Interviewer: The target is a Clostridium sulfurtransferase of the TusA family: MSYYKMNIIGRINLSDYSNIHDYMEIIGPEDEFTVMMENSNEEDIQVLCNMLQTEKFNILEKGGSENGWLFIRANKKK

The starting antibody Fv, numbered sequentially along each chain, is: VH: QITLKESGPTLVKPTQTLTLTCTVSGFSVKYYGVHWIRQPPGKALEWLGVIWLYNDKDYNAAFMSRLTITKDNSKNQVVLTMNNMDPVDTATYYCARLVTVDEDEAYWGQGTLVTVSS VL: DIQMTQSPSSLSASVGDRVTITCKASQDISHRLAWYQQKPGKAPKLLIYDASNRATGVPDRFSGSGYGTDFTFTISSLQPEDIATYFCQQNYEPPRTFGQGTKLEIK

Designer: Every structure and outcome here is a computed prediction, unconfirmed by experiment.

Interviewer: Is this binder improved by light-chain D28S?

Designer: It appears not; predicted binding is about the same. The aspartate only grazes target M1, and the serine only grazes target E30. The starting design remains the running best.

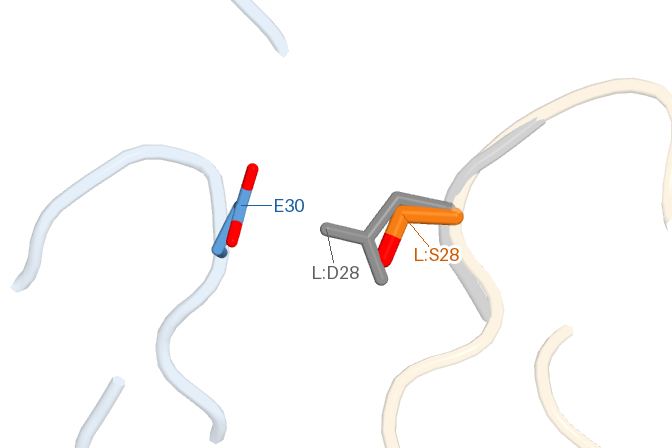
Light-chain D28S near target E30, with the old binder overlaid on the new pose, the old side chain gray, the new orange and target residues blue. These views use one predicted model apiece and draw its polar contacts as dashes; the text goes by what most predictions agree on, which may be fewer bonds.

Interviewer: Briefly, what does heavy-chain Y54N do to binding?

Designer: It improves predicted binding and is carried forward. In CDR-H2, tyrosine rests against target E42. Asparagine keeps that contact, adds target I45 and K62, and hydrogen-bonds to Q46 and K62. A compact amide seems to suit these polar partners better than a ring.

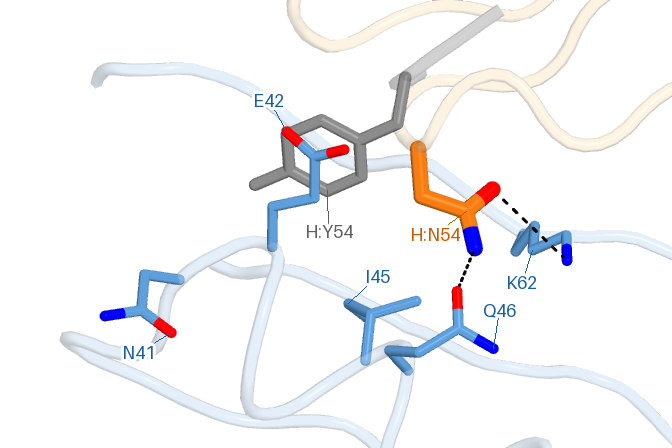
Heavy-chain Y54N with target E42, I45, Q46 and K62.

Interviewer: If we combine heavy-chain E103T and D104P with light-chain Y92R, do we lose affinity?

Designer: No, we are predicted to gain it, and this candidate becomes the running best. Neither heavy-chain position steadily touches the target, before or after. The arginine trades contacts with target L60 and N75 for salt bridges to target E30 and E32. Those may help, as may removing acidic side chains from CDR-H3, but no substitution can take sole credit.

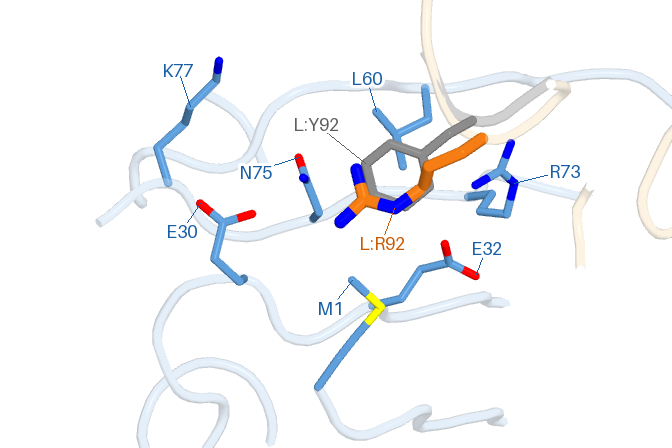
Light-chain Y92R with target M1, E30, E32 and R73.

Interviewer: Describe the change in predicted affinity from light-chain S30K.

Designer: It falls, so serine stays. Lysine forms a salt bridge with target E30 but gives up serine's hydrogen bond to target Y3. Light-chain R92 also loses its bridge to E30, suggesting that the two positive side chains compete.

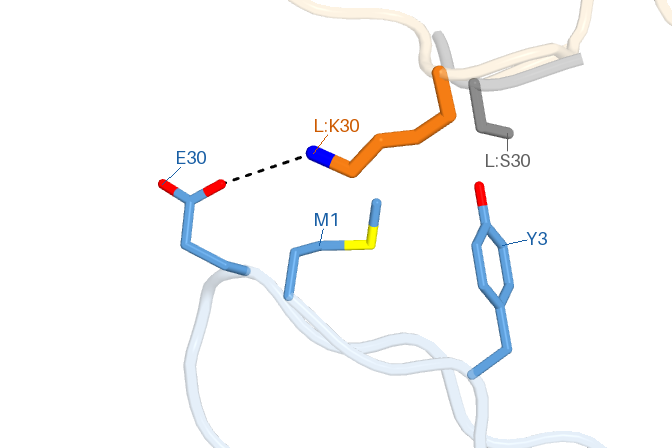
Light-chain S30K with target M1, Y3 and E30.

Interviewer: True or false: relative to the running best, heavy-chain L53R would favor binding.

Designer: False; it is predicted to disfavor binding strongly. Leucine nestles against target I45, K62 and G63. Arginine pairs with target E42 but leaves I45 and K62, and the backbone hydrogen bond between heavy-chain Y31 and target G64 disappears. The salt bridge apparently cannot replace that close fit.

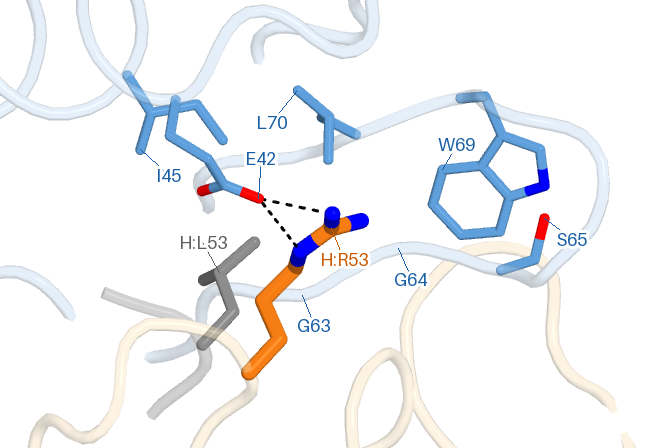
Heavy-chain L53R with target E42, I45, G63 and L70.

Interviewer: Is the binder improved by light-chain R32E?

Designer: It appears not; predicted binding worsens sharply. Arginine bridges to target E32 and lies against target R73 despite their shared charge. Glutamate pairs with R73 instead, but sits near the negative target E32. That repulsion may contribute, along with heavy-chain N54 losing hold of target K62.

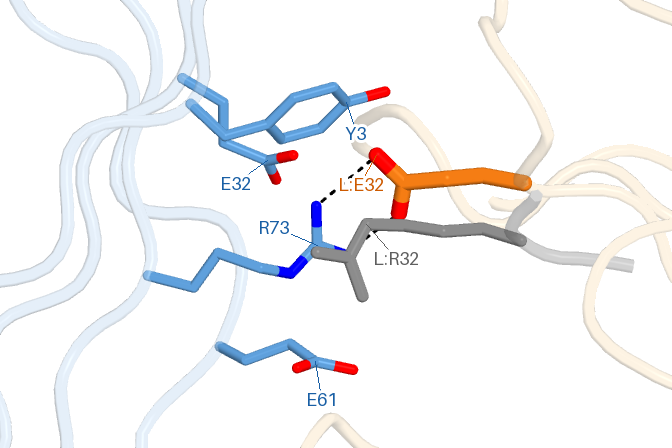
Light-chain R32E with target E32 and R73.

Interviewer: Briefly, how do heavy-chain Y32N and V101F with light-chain P94Q affect binding?

Designer: They impair it in the prediction. Phenylalanine extends beyond valine's contact with target F71 to K5, T34 and M36, and glutamine hydrogen-bonds to the backbone of target L60. Asparagine, however, largely gives up tyrosine's contacts with target G64 and S65. That loss may outweigh the gains, though the effects cannot be separated.

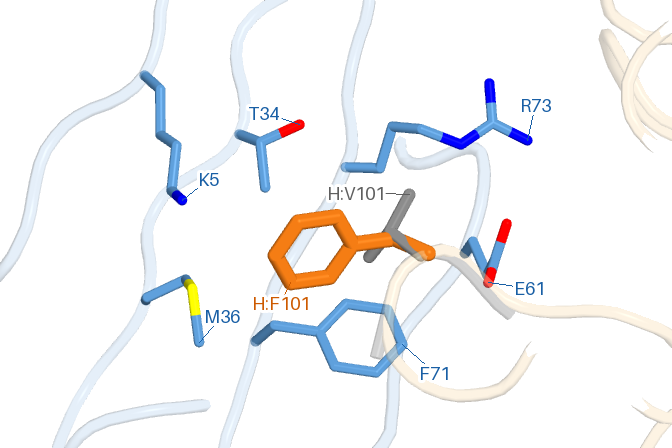
Heavy-chain V101F with target K5, T34, M36 and F71.

Interviewer: If we make heavy-chain N54Y, do we lose affinity?

Designer: Yes, predicted affinity falls steeply. Tyrosine touches target N41, E42 and I45, but the hydrogen bonds to target Q46 and K62 vanish, and neighboring heavy-chain L53 loses contacts too. This reversal supports keeping asparagine.

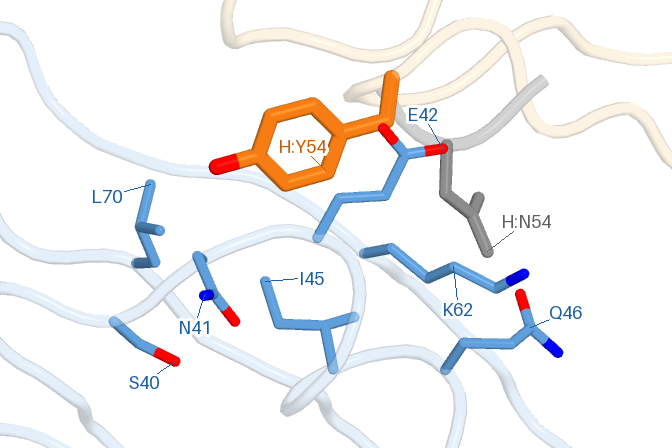
Heavy-chain N54Y with target N41, E42, I45, Q46 and K62.

Interviewer: Describe the change in predicted affinity from heavy-chain V101K with light-chain S30M and R32K.

Designer: It drops greatly. The complex cannot be modelled reliably, so the new contacts are unknown. In the running best, these positions engage target F71, Y3, and E32 with R73, respectively. Placing a charge beside the nonpolar F71 could be costly, but any of the substitutions might be responsible.

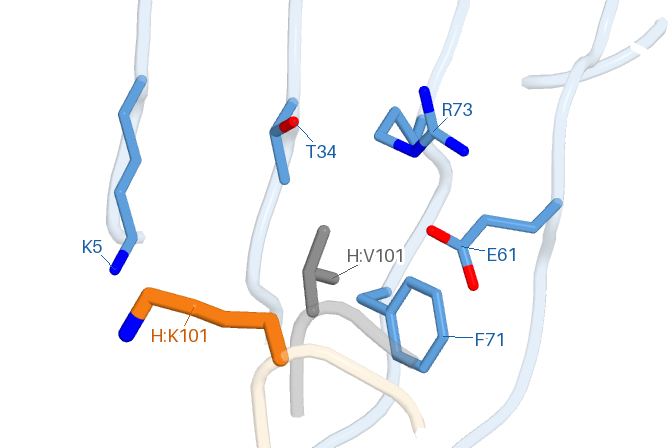
Heavy-chain V101K, overlaid on the earlier design's pose, with target K5, T34, E61 and F71.

Interviewer: True or false: heavy-chain N54F would favor binding over the running best.

Designer: False; modelled binding is far weaker. Phenylalanine meets target N41, E42, I45 and L70, but its ring cannot supply asparagine's hydrogen bonds. The pose shifts, and heavy-chain Y32 leaves target G64 and S65. As with tyrosine, aromatic bulk seems a poor exchange for polar contacts.

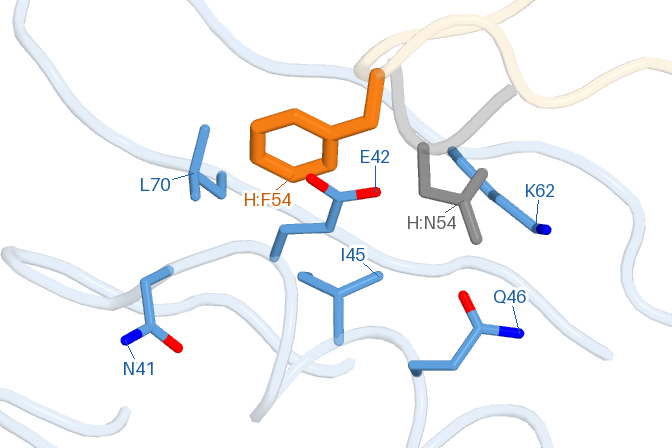
Heavy-chain N54F with target N41, E42, I45 and L70.

Interviewer: Is the binder improved by heavy-chain T100G?

Designer: It appears not; predicted binding hardly changes. Threonine in CDR-H3 leans on target F71, whereas glycine just brushes target E61. Heavy-chain V101 gains contact with target R73, which may compensate. Threonine stays.

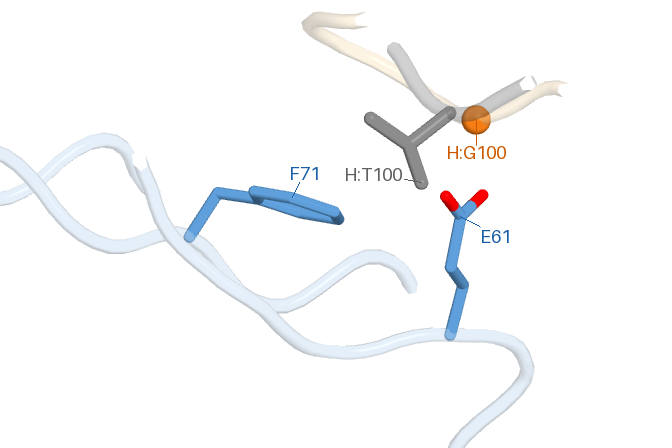
Heavy-chain T100G with target E61 and F71.

Interviewer: Briefly: heavy-chain T100S and binding?

Designer: Essentially no predicted effect, so the running best stands. Serine exchanges the contact with target F71 for a hydrogen bond to target E61. Taken with glycine, this suggests the position tolerates various small residues.

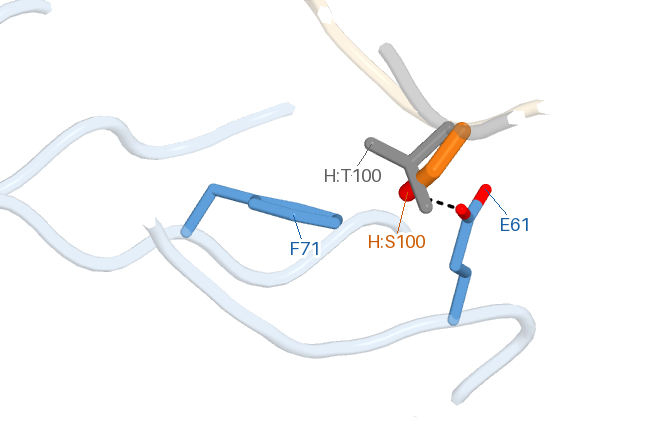
Heavy-chain T100S with target E61 and F71.

Interviewer: If we make heavy-chain E105K, do we lose affinity?

Designer: No, predicted affinity rises, making this candidate the running best. Glutamate has no stable target contact and lysine only skims target E66, so direct contacts explain little. A positive charge may be more comfortable near that acid. Elsewhere, heavy-chain Y31 and L53 reach target L70, and heavy-chain Y32 hydrogen-bonds to the backbone of target S65, although other contacts are lost.

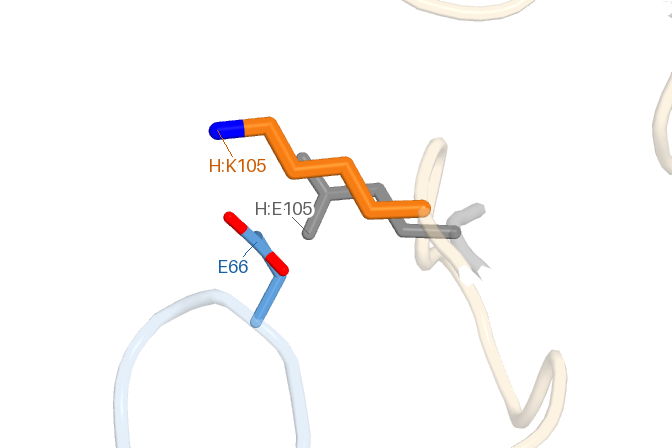
Heavy-chain E105K with target E66.

Interviewer: Describe the change in predicted affinity from light-chain R92F.

Designer: It holds about steady, and arginine is retained. Phenylalanine loses the salt bridge to target E32, touches target M1 and preserves the backbone hydrogen bond to target R73. A positive charge here therefore looks dispensable.

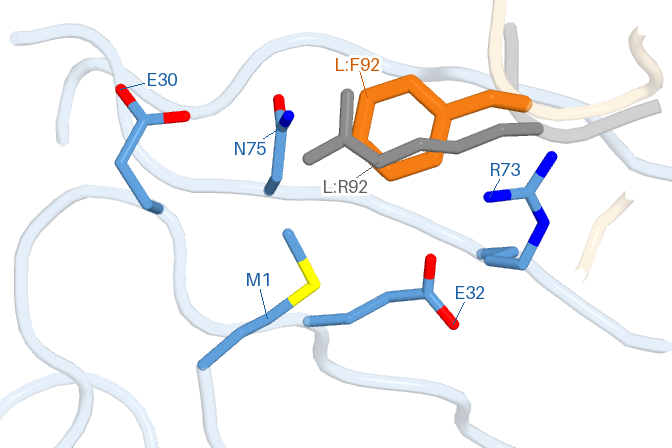
Light-chain R92F with target M1, E32 and R73.

Interviewer: True or false: heavy-chain V99N and K105T with light-chain P94V would favor binding.

Designer: False; they are predicted to weaken it greatly. Heavy-chain position 99 stays at the fringe of target E61, while threonine hydrogen-bonds to target E66 but lacks lysine's charge. Valine loosens proline's contact with target L60, and heavy-chain T100 loses its hydrogen bond to E61. Lost charge or loop rigidity could matter, but neither is isolated.

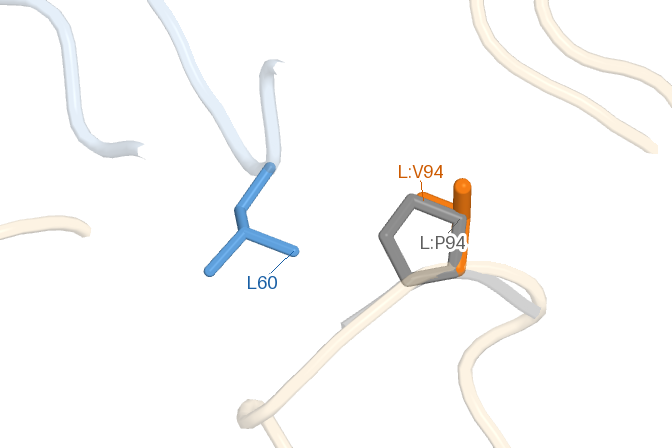
Light-chain P94V with target L60.

Interviewer: Is the binder improved by heavy-chain D102G?

Designer: It appears not; computed binding is much the same, and aspartate stays. Glycine forfeits the salt bridge to target K5. Meanwhile, heavy-chain V99 reaches target F71 and heavy-chain T100 gains a backbone hydrogen bond to target E61, perhaps offsetting the loss.

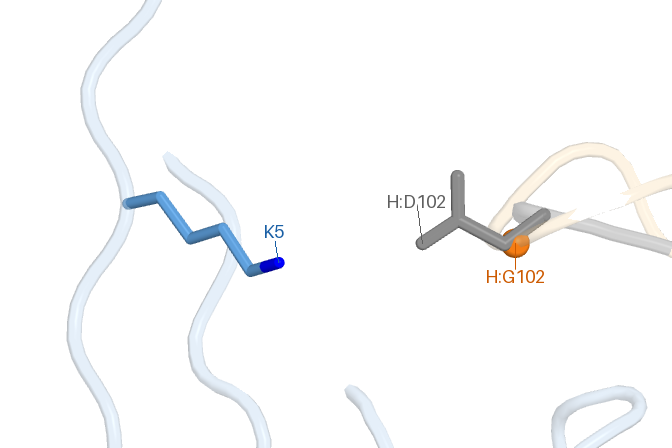
Heavy-chain D102G with target K5.

Interviewer: Which candidate is best overall?

Designer: The one carrying heavy-chain Y54N, E103T, D104P and E105K with light-chain Y92R, which is predicted to bind far better than the start. Its sequence is: VH: QITLKESGPTLVKPTQTLTLTCTVSGFSVKYYGVHWIRQPPGKALEWLGVIWLNNDKDYNAAFMSRLTITKDNSKNQVVLTMNNMDPVDTATYYCARLVTVDTPKAYWGQGTLVTVSS VL: DIQMTQSPSSLSASVGDRVTITCKASQDISHRLAWYQQKPGKAPKLLIYDASNRATGVPDRFSGSGYGTDFTFTISSLQPEDIATYFCQQNREPPRTFGQGTKLEIK

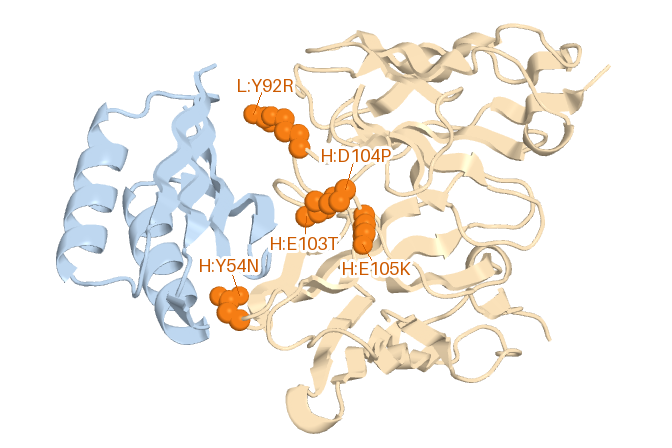
The whole final complex, with the target pale blue, the binder pale orange and side chains that differ from the start as orange spheres.

Interviewer: What does this target want from a binder?

Designer: In the heavy chain, the predictions favor a compact hydrogen-bonding residue at 54, asparagine, facing target Q46 and K62, beside a nonpolar leucine at 53. Heavy-chain Y31 and Y32 hold the target's G64 and S65 loop, and heavy-chain V101 covers target M36 and F71, though none is tested alone. A less acidic CDR-H3 is also favored, with lysine at 105.

In the light chain, they favor arginine at 32 against target E32 and R73, and serine's small hydroxyl at 30 for target Y3. There is latitude at light-chain 92 and heavy-chain 100 and 102.

They argue against aromatic rings at heavy-chain 54, arginine at heavy-chain 53, lysine at light-chain 30 and glutamate at light-chain 32. The last three each form a new salt bridge yet lower predicted affinity, so weigh any added charge pair against the contacts it displaces.